# An antibody against a stress-response barrel protein

A glutamate on one helix of the target meets the starting antibody's heavy and light chains at once. The target is a stress-response A/B barrel domain-containing protein from Actinomycetes, and the binder is an Fv. Every structure and binding outcome here is predicted, with nothing measured.

Target sequence: MFRHVVMFTWTEAATEDQKTEVATRLRELPAVIGELRDYVVGADAGINEGNYDFAVVADFDSPEDYLVYRDHPTHRAVIAEFIAPIVASRAAVQYAF

Starting design: VH: QVQLQQSGPRLVRPSQTLSLTCAISGDSISKTLNFWSWIRQSPSRGLEWLGRTYTSTKWRNDYAVSVKSRITVNPDTSRNQFTLQLNSVTPEDTALYYCARTSTSISYLVLAYWGQGTLVTVSS VL: QSALTQPASVSGSPGQSITISCTGTSSDTRYFQLMSWYQQHPDKAPKVLLYDVSKRPSGVSSRFSGSKSGNTASLTISGLQAEDQADYHCSSAIKSQGIVFGGGTKLTVL

Co-folded model of the target and the binder:
Amino acid sequence: MFRHVVMFTWTEAATEDQKTEVATRLRELPAVIGELRDYVVGADAGINEGNYDFAVVADFDSPEDYLVYRDHPTHRAVIAEFIAPIVASRAAVQYAF
Amino acid sequence: QVQLQQSGPRLVRPSQTLSLTCAISGDSISKTLNFWSWIRQSPSRGLEWLGRTYTSTKWRNDYAVSVKSRITVNPDTSRNQFTLQLNSVTPEDTALYYCARTSTSISYLVLAYWGQGTLVTVSS
Amino acid sequence: QSALTQPASVSGSPGQSITISCTGTSSDTRYFQLMSWYQQHPDKAPKVLLYDVSKRPSGVSSRFSGSKSGNTASLTISGLQAEDQADYHCSSAIKSQGIVFGGGTKLTVL
């Protein structure tokens, strides 16, 4: 199994509607991209200061399947249309498990 | 204005292949953000999504588990159309068949444009 | 059996409000945020009424509204009119299944 974890912070100008749209469009991807074995997204719960604002956890059978997801046009459209306009920072890590 | 025009035979004998065509006008089948689906409707099963074709880095297909072993959906970019082939049909495959497309102005999964429907009867 | 359960029929009189329910049986509730509704008149293809639970496409009357509570989505039609007499289908997506539909609800306007 191969896991891709990414977190975002949003800009101060980001609206709640924009943040919700990101989550909704990302949640469509498991029904579009068959290589996604498990896919969980969510906003930070707000319990601790200093946390990022949003996380994506994506699981694949292999790094090759991750590359299909990475380059999938629907995934790239979500990034360009919904994430890129409101993202301030991004951090990611990937590992086998 | 996007239009989906269906064609194909309305009577198919058991064990034969059901073949339908969906011709597209006002848009291109090669548009990478659109999903081109076949759906059928019968009194016993209601609306049932069968499968789709779409392009990313290459053409891809997704098929419903219930028909996966018998179905093929093919794009035809030169004629701007896509086809349904359903092999080894039985009377249970009698249904009203629709082609449909998503709209990116709505969502990636919601079927915004539909063909007119083709009633296909499978009988001896 | 569909993963989405709707009542087979509902009825109402002109001017009333009616609600059609759609209940998911899947344990994966993440997909219920993707609920959509289609209207289908006799001999016509389905038409999108609502998506993402409650959003209306351009050209759909504000008399159609949607909500969700737990595993149940609801379509509400206010100010019922004769032309609202149709079949109504809820729809969502399930991983590896693609698009799924409820069994449909026939609305009769009395």
């Amino acid at each position: 199994m191969f896991r891709h974890v990414v977190m975002f912070t949003w800009t101060e100008a980001a609206t709640e509607d924009q943040k919700t749209e990101v989550a909704t469009r990302l949640r469509e991807l498991p029904a579009v991209i068959g290589e996604l074995r498990d896919y969980v997204v969510g906003a930070d719960a707000g319990i601790n200061e200093g946390n990022y604002d949003f996380a994506v956890v994506a699981d694949f059978d292999s790094p090759e399947d991750y590359l299909v997801y990475r380059d999938h046009p629907t995934h790239r459209a979500v990034i360009a249309e919904f994430i890129a306009p409101i993202v301030a920072s991004r951090a990611a890590v990937q590992y086998a498990f | 204005q996007v239009q989906l025009q269906q064609s194909g035979p309305r009577l198919v004998r058991p064990s034969q292949t059901l073949s339908l065509t969906c011709a597209i006008s006002g848009d291109s089948i090669s548009k990478t953000l659109n999903f081109w689906s076949w759906i059928r409707q019968s009194p016993s099963r209601g609306l049932e999504w069968l499968g789709r074709t779409y392009t990313s880095t290459k053409w891809r297909n997704d098929y419903a588990v219930s028909v996966k072993s018998r179905i093929t959906v093919n794009p035809d970019t030169s004629r701007n159309q896509f086809t349904l082939q359903l092999n080894s049909v039985t009377p249970e495959d009698t249904a009203l068949y629709y082609c449909a497309r998503t709209s990116t102005s709505i969502s990636y999964l919601v079927l915004a444009y539909w063909g007119q429907g083709t009633l296909v009867t499978v009988s001896s | 059996q569909s993963a989405l359960t709707q009542p087979a029929s509902v009825s109402g009189s002109p001017g009333q409000s009616i609600t059609i329910s759609c209940t998911g049986t899947s344990s994966d509730t993440r997909y219920f945020q993707l609920m959509s509704w289609y209207q289908q008149h006799p001999d016509k293809a389905p038409k999108v009424l609502l998506y993402d639970v409650s959003k209306r496409p351009s050209g759909v009357s504000s008399r159609f509204s949607g909500s969700k509570s737990g595993n149940t989505a609801s379509l509400t039609i206010s100010g019922l009119q004769a032309e609202d007499q149709a079949d109504y289908h809820c729809s969502s997506a399930i991983k590896s299944q693609g698009i799924v539909f409820g069994g449909g609800t026939k609305l009769t306007v009395l």

That glutamate is E28. Target residues have no prefix, while H: and L: mark the binder's heavy and light chains, each numbered sequentially rather than by an antibody scheme. Every round mutates the working design, the best so far.

## Around E28 and V32

Q: L:L34, in CDR-L1, rests against R27 and E28. Is binding lost with L:L34F?

A: Yes, predicted binding declines sharply, so leucine stays. The variant has no reliable modelled placement, leaving no contacts to explain the drop.

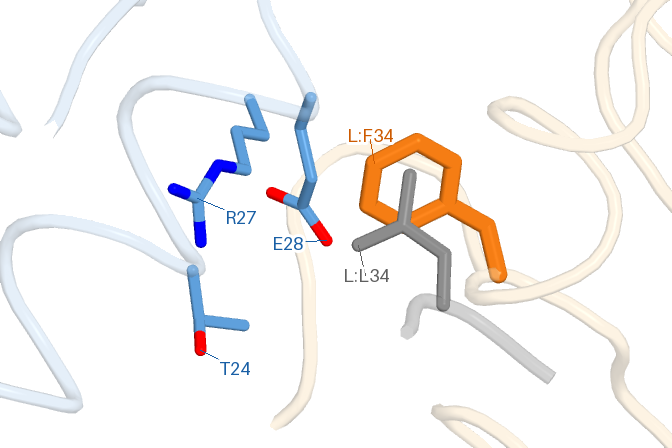
L:L34F beside T24, R27 and E28, with the old side chain gray, the new one orange and target residues blue. These views use one predicted model apiece and draw its polar contacts as dashes; only those that persist from model to model count as bonds in the text.

Q: In CDR-H3, H:S107 hydrogen-bonds to E28, and H:L109 lies against E28, A31 and V32. Any binding benefit from H:S107G + H:L109F?

A: None. The pair is a large predicted liability and is dropped. No dependable complex emerges, and either the missing hydroxyl or the bulkier ring could be responsible.

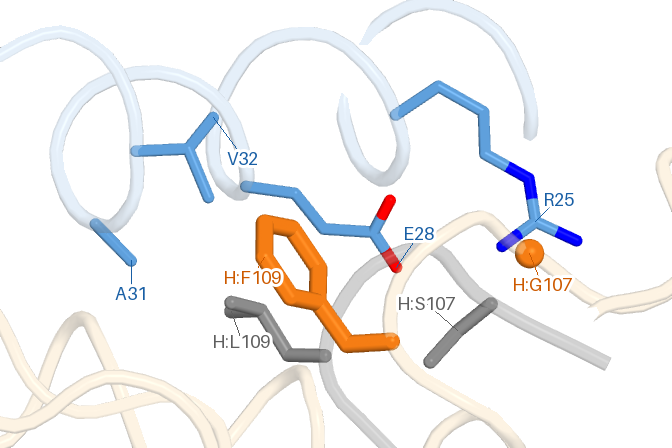
H:S107G + H:L109F with target R25, E28, A31 and V32.

Q: H:F35, in CDR-H1, contacts V32. Statement: H:F35I would impair recognition of the target. True?

A: Not true; predicted recognition improves, and the mutation is kept. Isoleucine only grazes V32 and T74, but H:R52 and H:S56 gain hydrogen bonds to the backbones of V32 and D71, respectively. Removing the ring may let CDR-H2 settle closer.

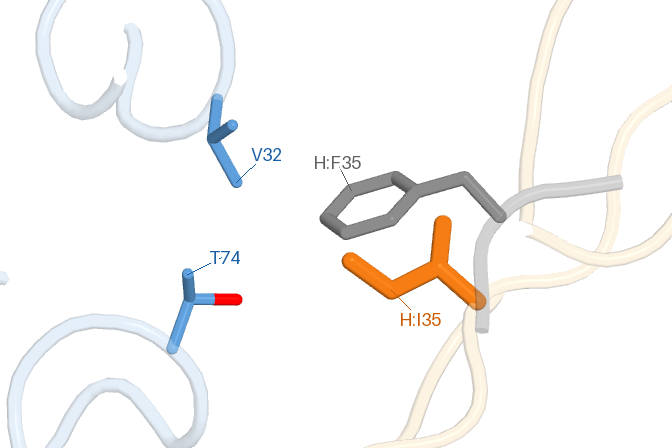
H:F35I with target V32 and T74.

## The flanks of the site

Q: H:L33 leans on A77. Is the H:L33I variant predicted to bind more strongly?

A: No, it appears comparable, and leucine remains. Isoleucine reaches the same alanine, suggesting that either branching pattern suits this small nonpolar contact.

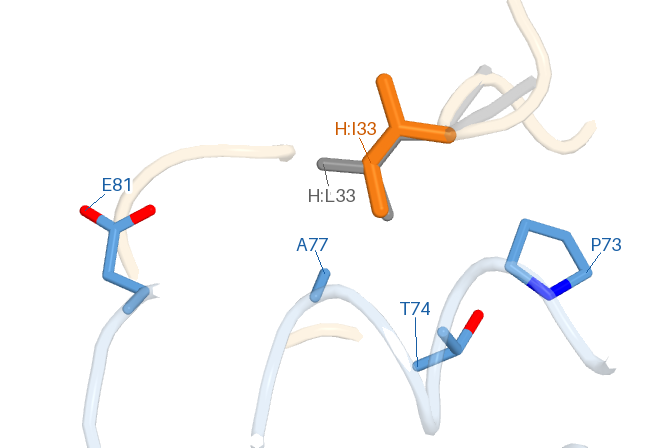
H:L33I with target P73, T74, A77 and E81.

Q: L:K95, in CDR-L3, lies along R37 and hydrogen-bonds to its backbone. True or false: compared with the working design, L:K95L changes binding very little.

A: False; modelled binding deteriorates, so lysine stays. Leucine finds P30, but the R37 bond is gone, as is the bond from H:S56 to D71. Exposed target backbone here probably suits a flexible side chain tipped with an amine.

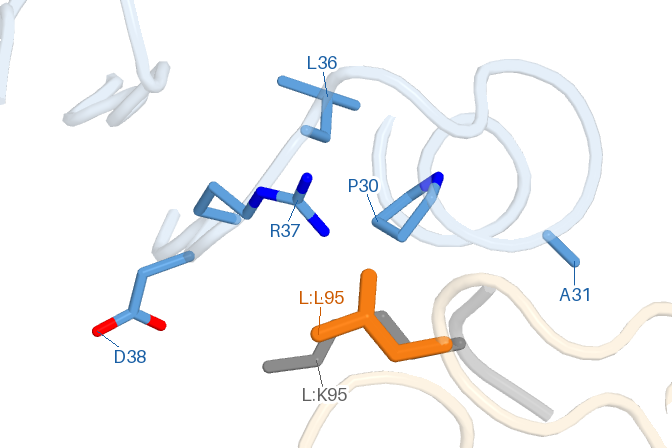
L:K95L with target P30, A31, L36, R37 and D38.

Q: H:T32 just brushes P73, and H:S107 hydrogen-bonds to E28. Does H:T32F + H:S107E give better affinity than the working design has?

A: No, far poorer predicted affinity, and both are discarded. The binder cannot be placed with confidence. Repulsion between the new glutamate and E28 is plausible, but so is crowding by the phenylalanine.

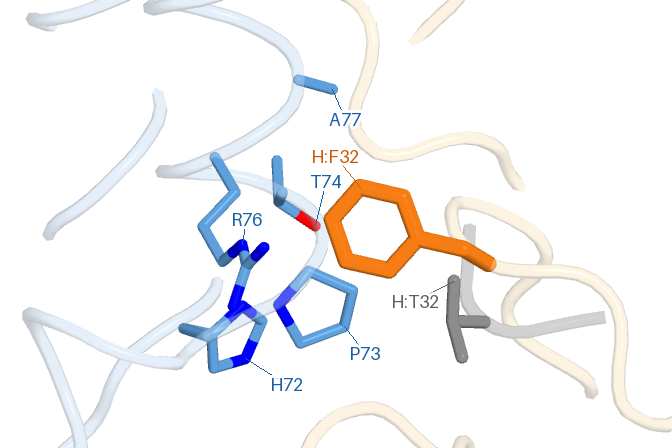
H:T32F, with the variant laid onto the earlier design's pose, near target H72, P73, T74, R76 and A77.

## The light-chain edge

Q: L:L34 now contacts E28, while L:S96 skims P30. Is binding lost with L:L34F + L:S96N?

A: No, a gain is predicted, and both join the working design. The ring spans T24, R27 and E28, while asparagine only grazes G34. The heavy chain adds contacts with V68, P73 and R76 but gives up others, including hydrogen bonds to A31 and H72. Since L:L34F alone fared badly, its broader packing seems to depend on context, whether H:I35 or L:N96.

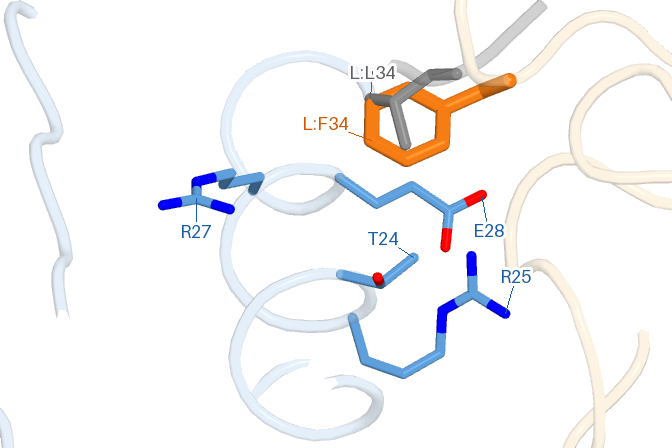
L:L34F with target T24, R25, R27 and E28.

Q: L:K95 at this point makes only faint contact with L36. Any binding benefit from L:K95Y?

A: None. It's a predicted liability, and lysine is retained. Tyrosine meets P30 and hydrogen-bonds to the Y39 backbone, yet the heavy chain loses its recent contacts with V68, P73 and R76. Accommodating the ring may tilt the Fv, so a local gain carries a distant cost.

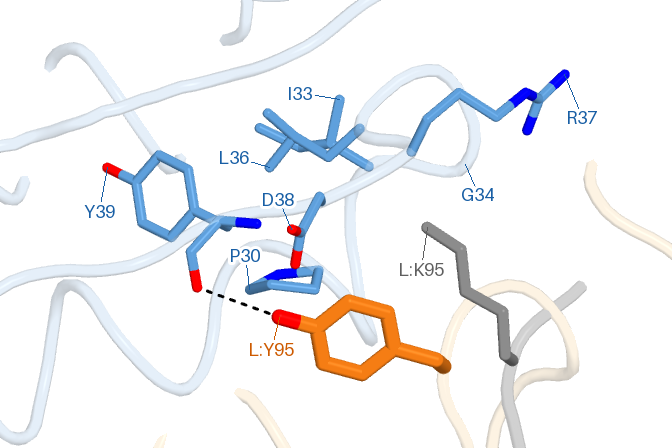
L:K95Y with target residues including P30, L36 and Y39.

## The heavy chain around P73

Q: H:T55, in CDR-H2, scarcely reaches D71 and P73. Statement: H:T55Y would impair recognition. True?

A: Not true; recognition is expected to improve, so tyrosine is carried forward. It touches those residues just as lightly. Neighbouring H:S56 gains a hydrogen bond to the H72 backbone, while H:R60 loses a salt bridge with E35. These contacts do not clearly explain the improvement.

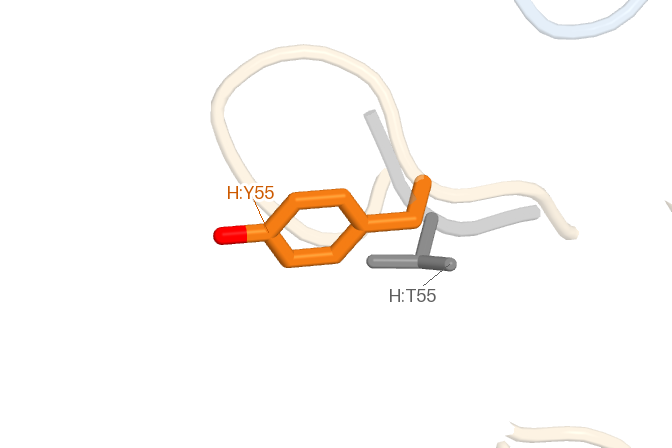
H:T55Y, with no target residue close enough to draw.

Q: H:Y54 sits against H72 and P73, and L:Y31 against P30 and A31. Is the H:Y54M + L:Y31M variant predicted to bind more strongly?

A: No, it appears to bind far more weakly, and both tyrosines stay. There is no trustworthy pose to inspect. Aromatic rings often stack well on proline, and flexible methionine may be a poor substitute at either position or both.

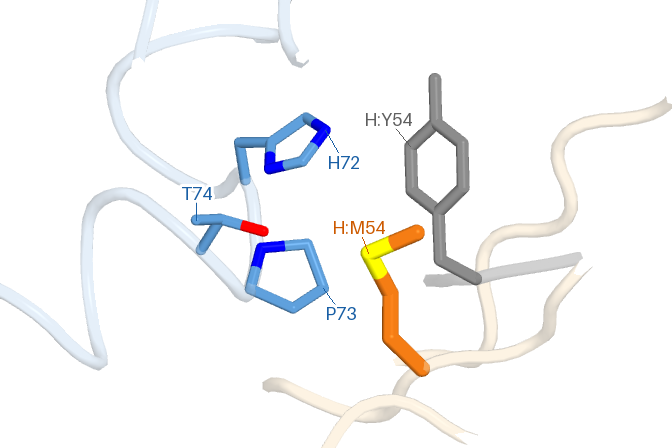
H:Y54M with target H72, P73 and T74.

Q: H:I35 contacts P73. H:Y108 nestles among R25, E28, T74, A77 and V78, its backbone hydrogen-bonded to E28. True or false: H:I35L + H:Y108G changes binding very little.

A: False; computed binding improves, and both are adopted. Leucine covers H72 and P73, glycine keeps the backbone bond, and H:T104 now meets A77 and hydrogen-bonds to E81. Some contacts go, including the backbone bond from H:L109 to E28. CDR-H3 may be reseating, though neither mutation can be credited alone.

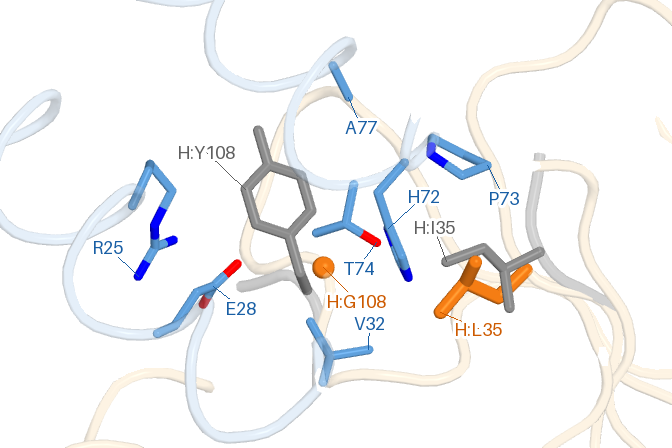
H:I35L + H:Y108G with target residues including E28, H72, P73 and A77.

## The CDR3 loops and their neighbours

Q: L:N96 lightly touches G34. Does the reversion L:N96S give better affinity than the working design has?

A: No, about equal predicted affinity, so asparagine stays. Serine makes no consistent contact, and L:K95 loses hydrogen bonds to the I33 and G34 backbones at little apparent cost. This suggests that L:F34 supplies more of the earlier paired gain.

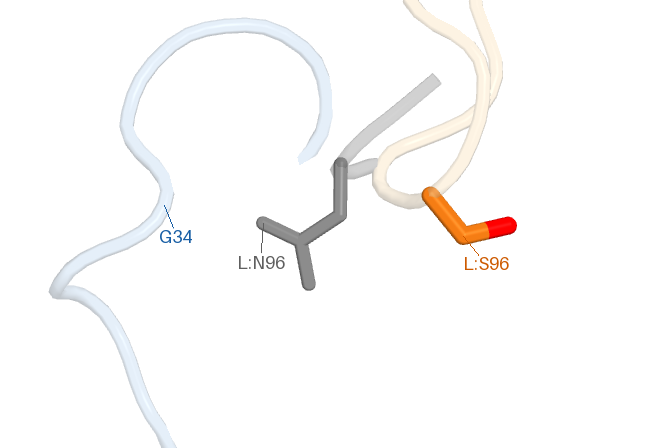
L:N96S with target G34.

Q: H:R60 rests on V68, and H:L109 on E28, A31 and V32. Is binding lost with H:R60Y + H:L109F?

A: Yes, predicted binding declines steeply, and neither is kept. Tyrosine hydrogen-bonds to D71, but phenylalanine retains only V32, and the bonds from H:S56 to H72 and H:T104 to E81 disappear. H:L109F now features in two large losses, suggesting that a ring fits poorly against this helix, although it is not tested alone.

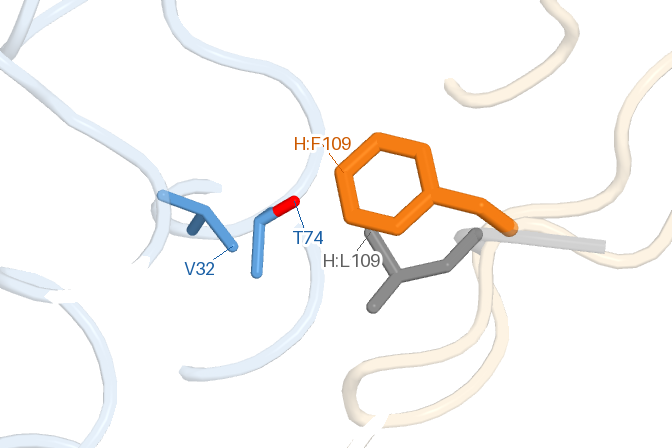
H:L109F, with the old binder laid onto the new pose, near target V32 and T74.

Q: H:N34 grazes P73, and H:G108 holds E28 through a backbone hydrogen bond. Any binding benefit from H:N34V + H:G108I?

A: No predicted benefit, no harm, and the working design stands. Valine also grazes P73. Isoleucine keeps the backbone bond and adds packing with E28, L29, T74 and V78, while H:L35 shifts to V32 and T74, and H:T104 loses its E81 bond. The gains and losses may cancel.

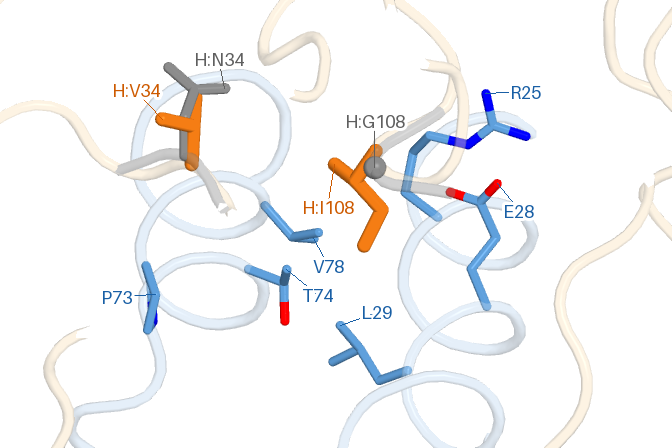
H:N34V + H:G108I with target R25, E28, L29, P73, T74 and V78.

Q: H:Y55 skims D71 and P73, and H:S107 hydrogen-bonds to E28. Statement: H:Y55F + H:S107G would impair recognition. True?

A: Not true; modelled recognition stays steady, and the pair is not adopted. Phenylalanine skims the same residues, and glycine only brushes R25 and E28. H:I106 gains a backbone hydrogen bond to R25 and L:F34 regains T24, perhaps compensating. Both hydroxyls look dispensable here, which casts further suspicion on H:L109F in the second round.

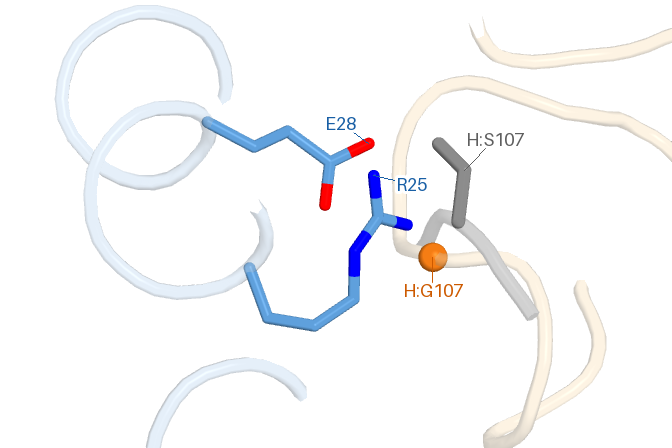
H:S107G with target R25 and E28.

## The whole interface

The best design comes from round eleven and is predicted to bind far better than the start. It carries H:F35L + H:T55Y + H:Y108G + L:L34F + L:S96N.

Final design: VH: QVQLQQSGPRLVRPSQTLSLTCAISGDSISKTLNLWSWIRQSPSRGLEWLGRTYYSTKWRNDYAVSVKSRITVNPDTSRNQFTLQLNSVTPEDTALYYCARTSTSISGLVLAYWGQGTLVTVSS VL: QSALTQPASVSGSPGQSITISCTGTSSDTRYFQFMSWYQQHPDKAPKVLLYDVSKRPSGVSSRFSGSKSGNTASLTISGLQAEDQADYHCSSAIKNQGIVFGGGTKLTVL

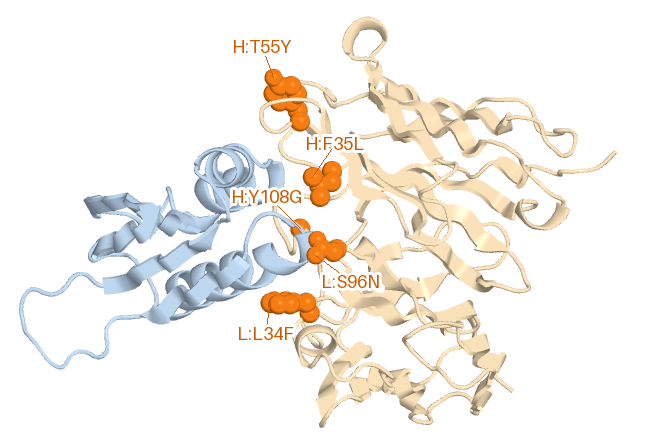
The final complex, with the target pale blue, the binder pale orange and side chains that differ from the start as orange spheres.

On the E28 helix, the predictions favor leucine at H:109 and a backbone hydrogen bond from H:108, which persists with tyrosine, glycine or isoleucine. Phenylalanine suits L:34, but only in the altered background. L:D52 and L:K55 supply salt bridges to R25 and E21, though neither is varied.

Around P73, they favor an aliphatic residue over phenylalanine at H:35, leucine or isoleucine at H:33, and an aromatic ring at H:55. The small polar H:S56 and H:T104 add hydrogen bonds. At the loop around L36, L:K95 does better than leucine or tyrosine.

They also argue against phenylalanine at H:109, combining H:F32 with H:E107, and replacing both H:Y54 and L:Y31 with methionine, though each of these warnings rests on paired mutations.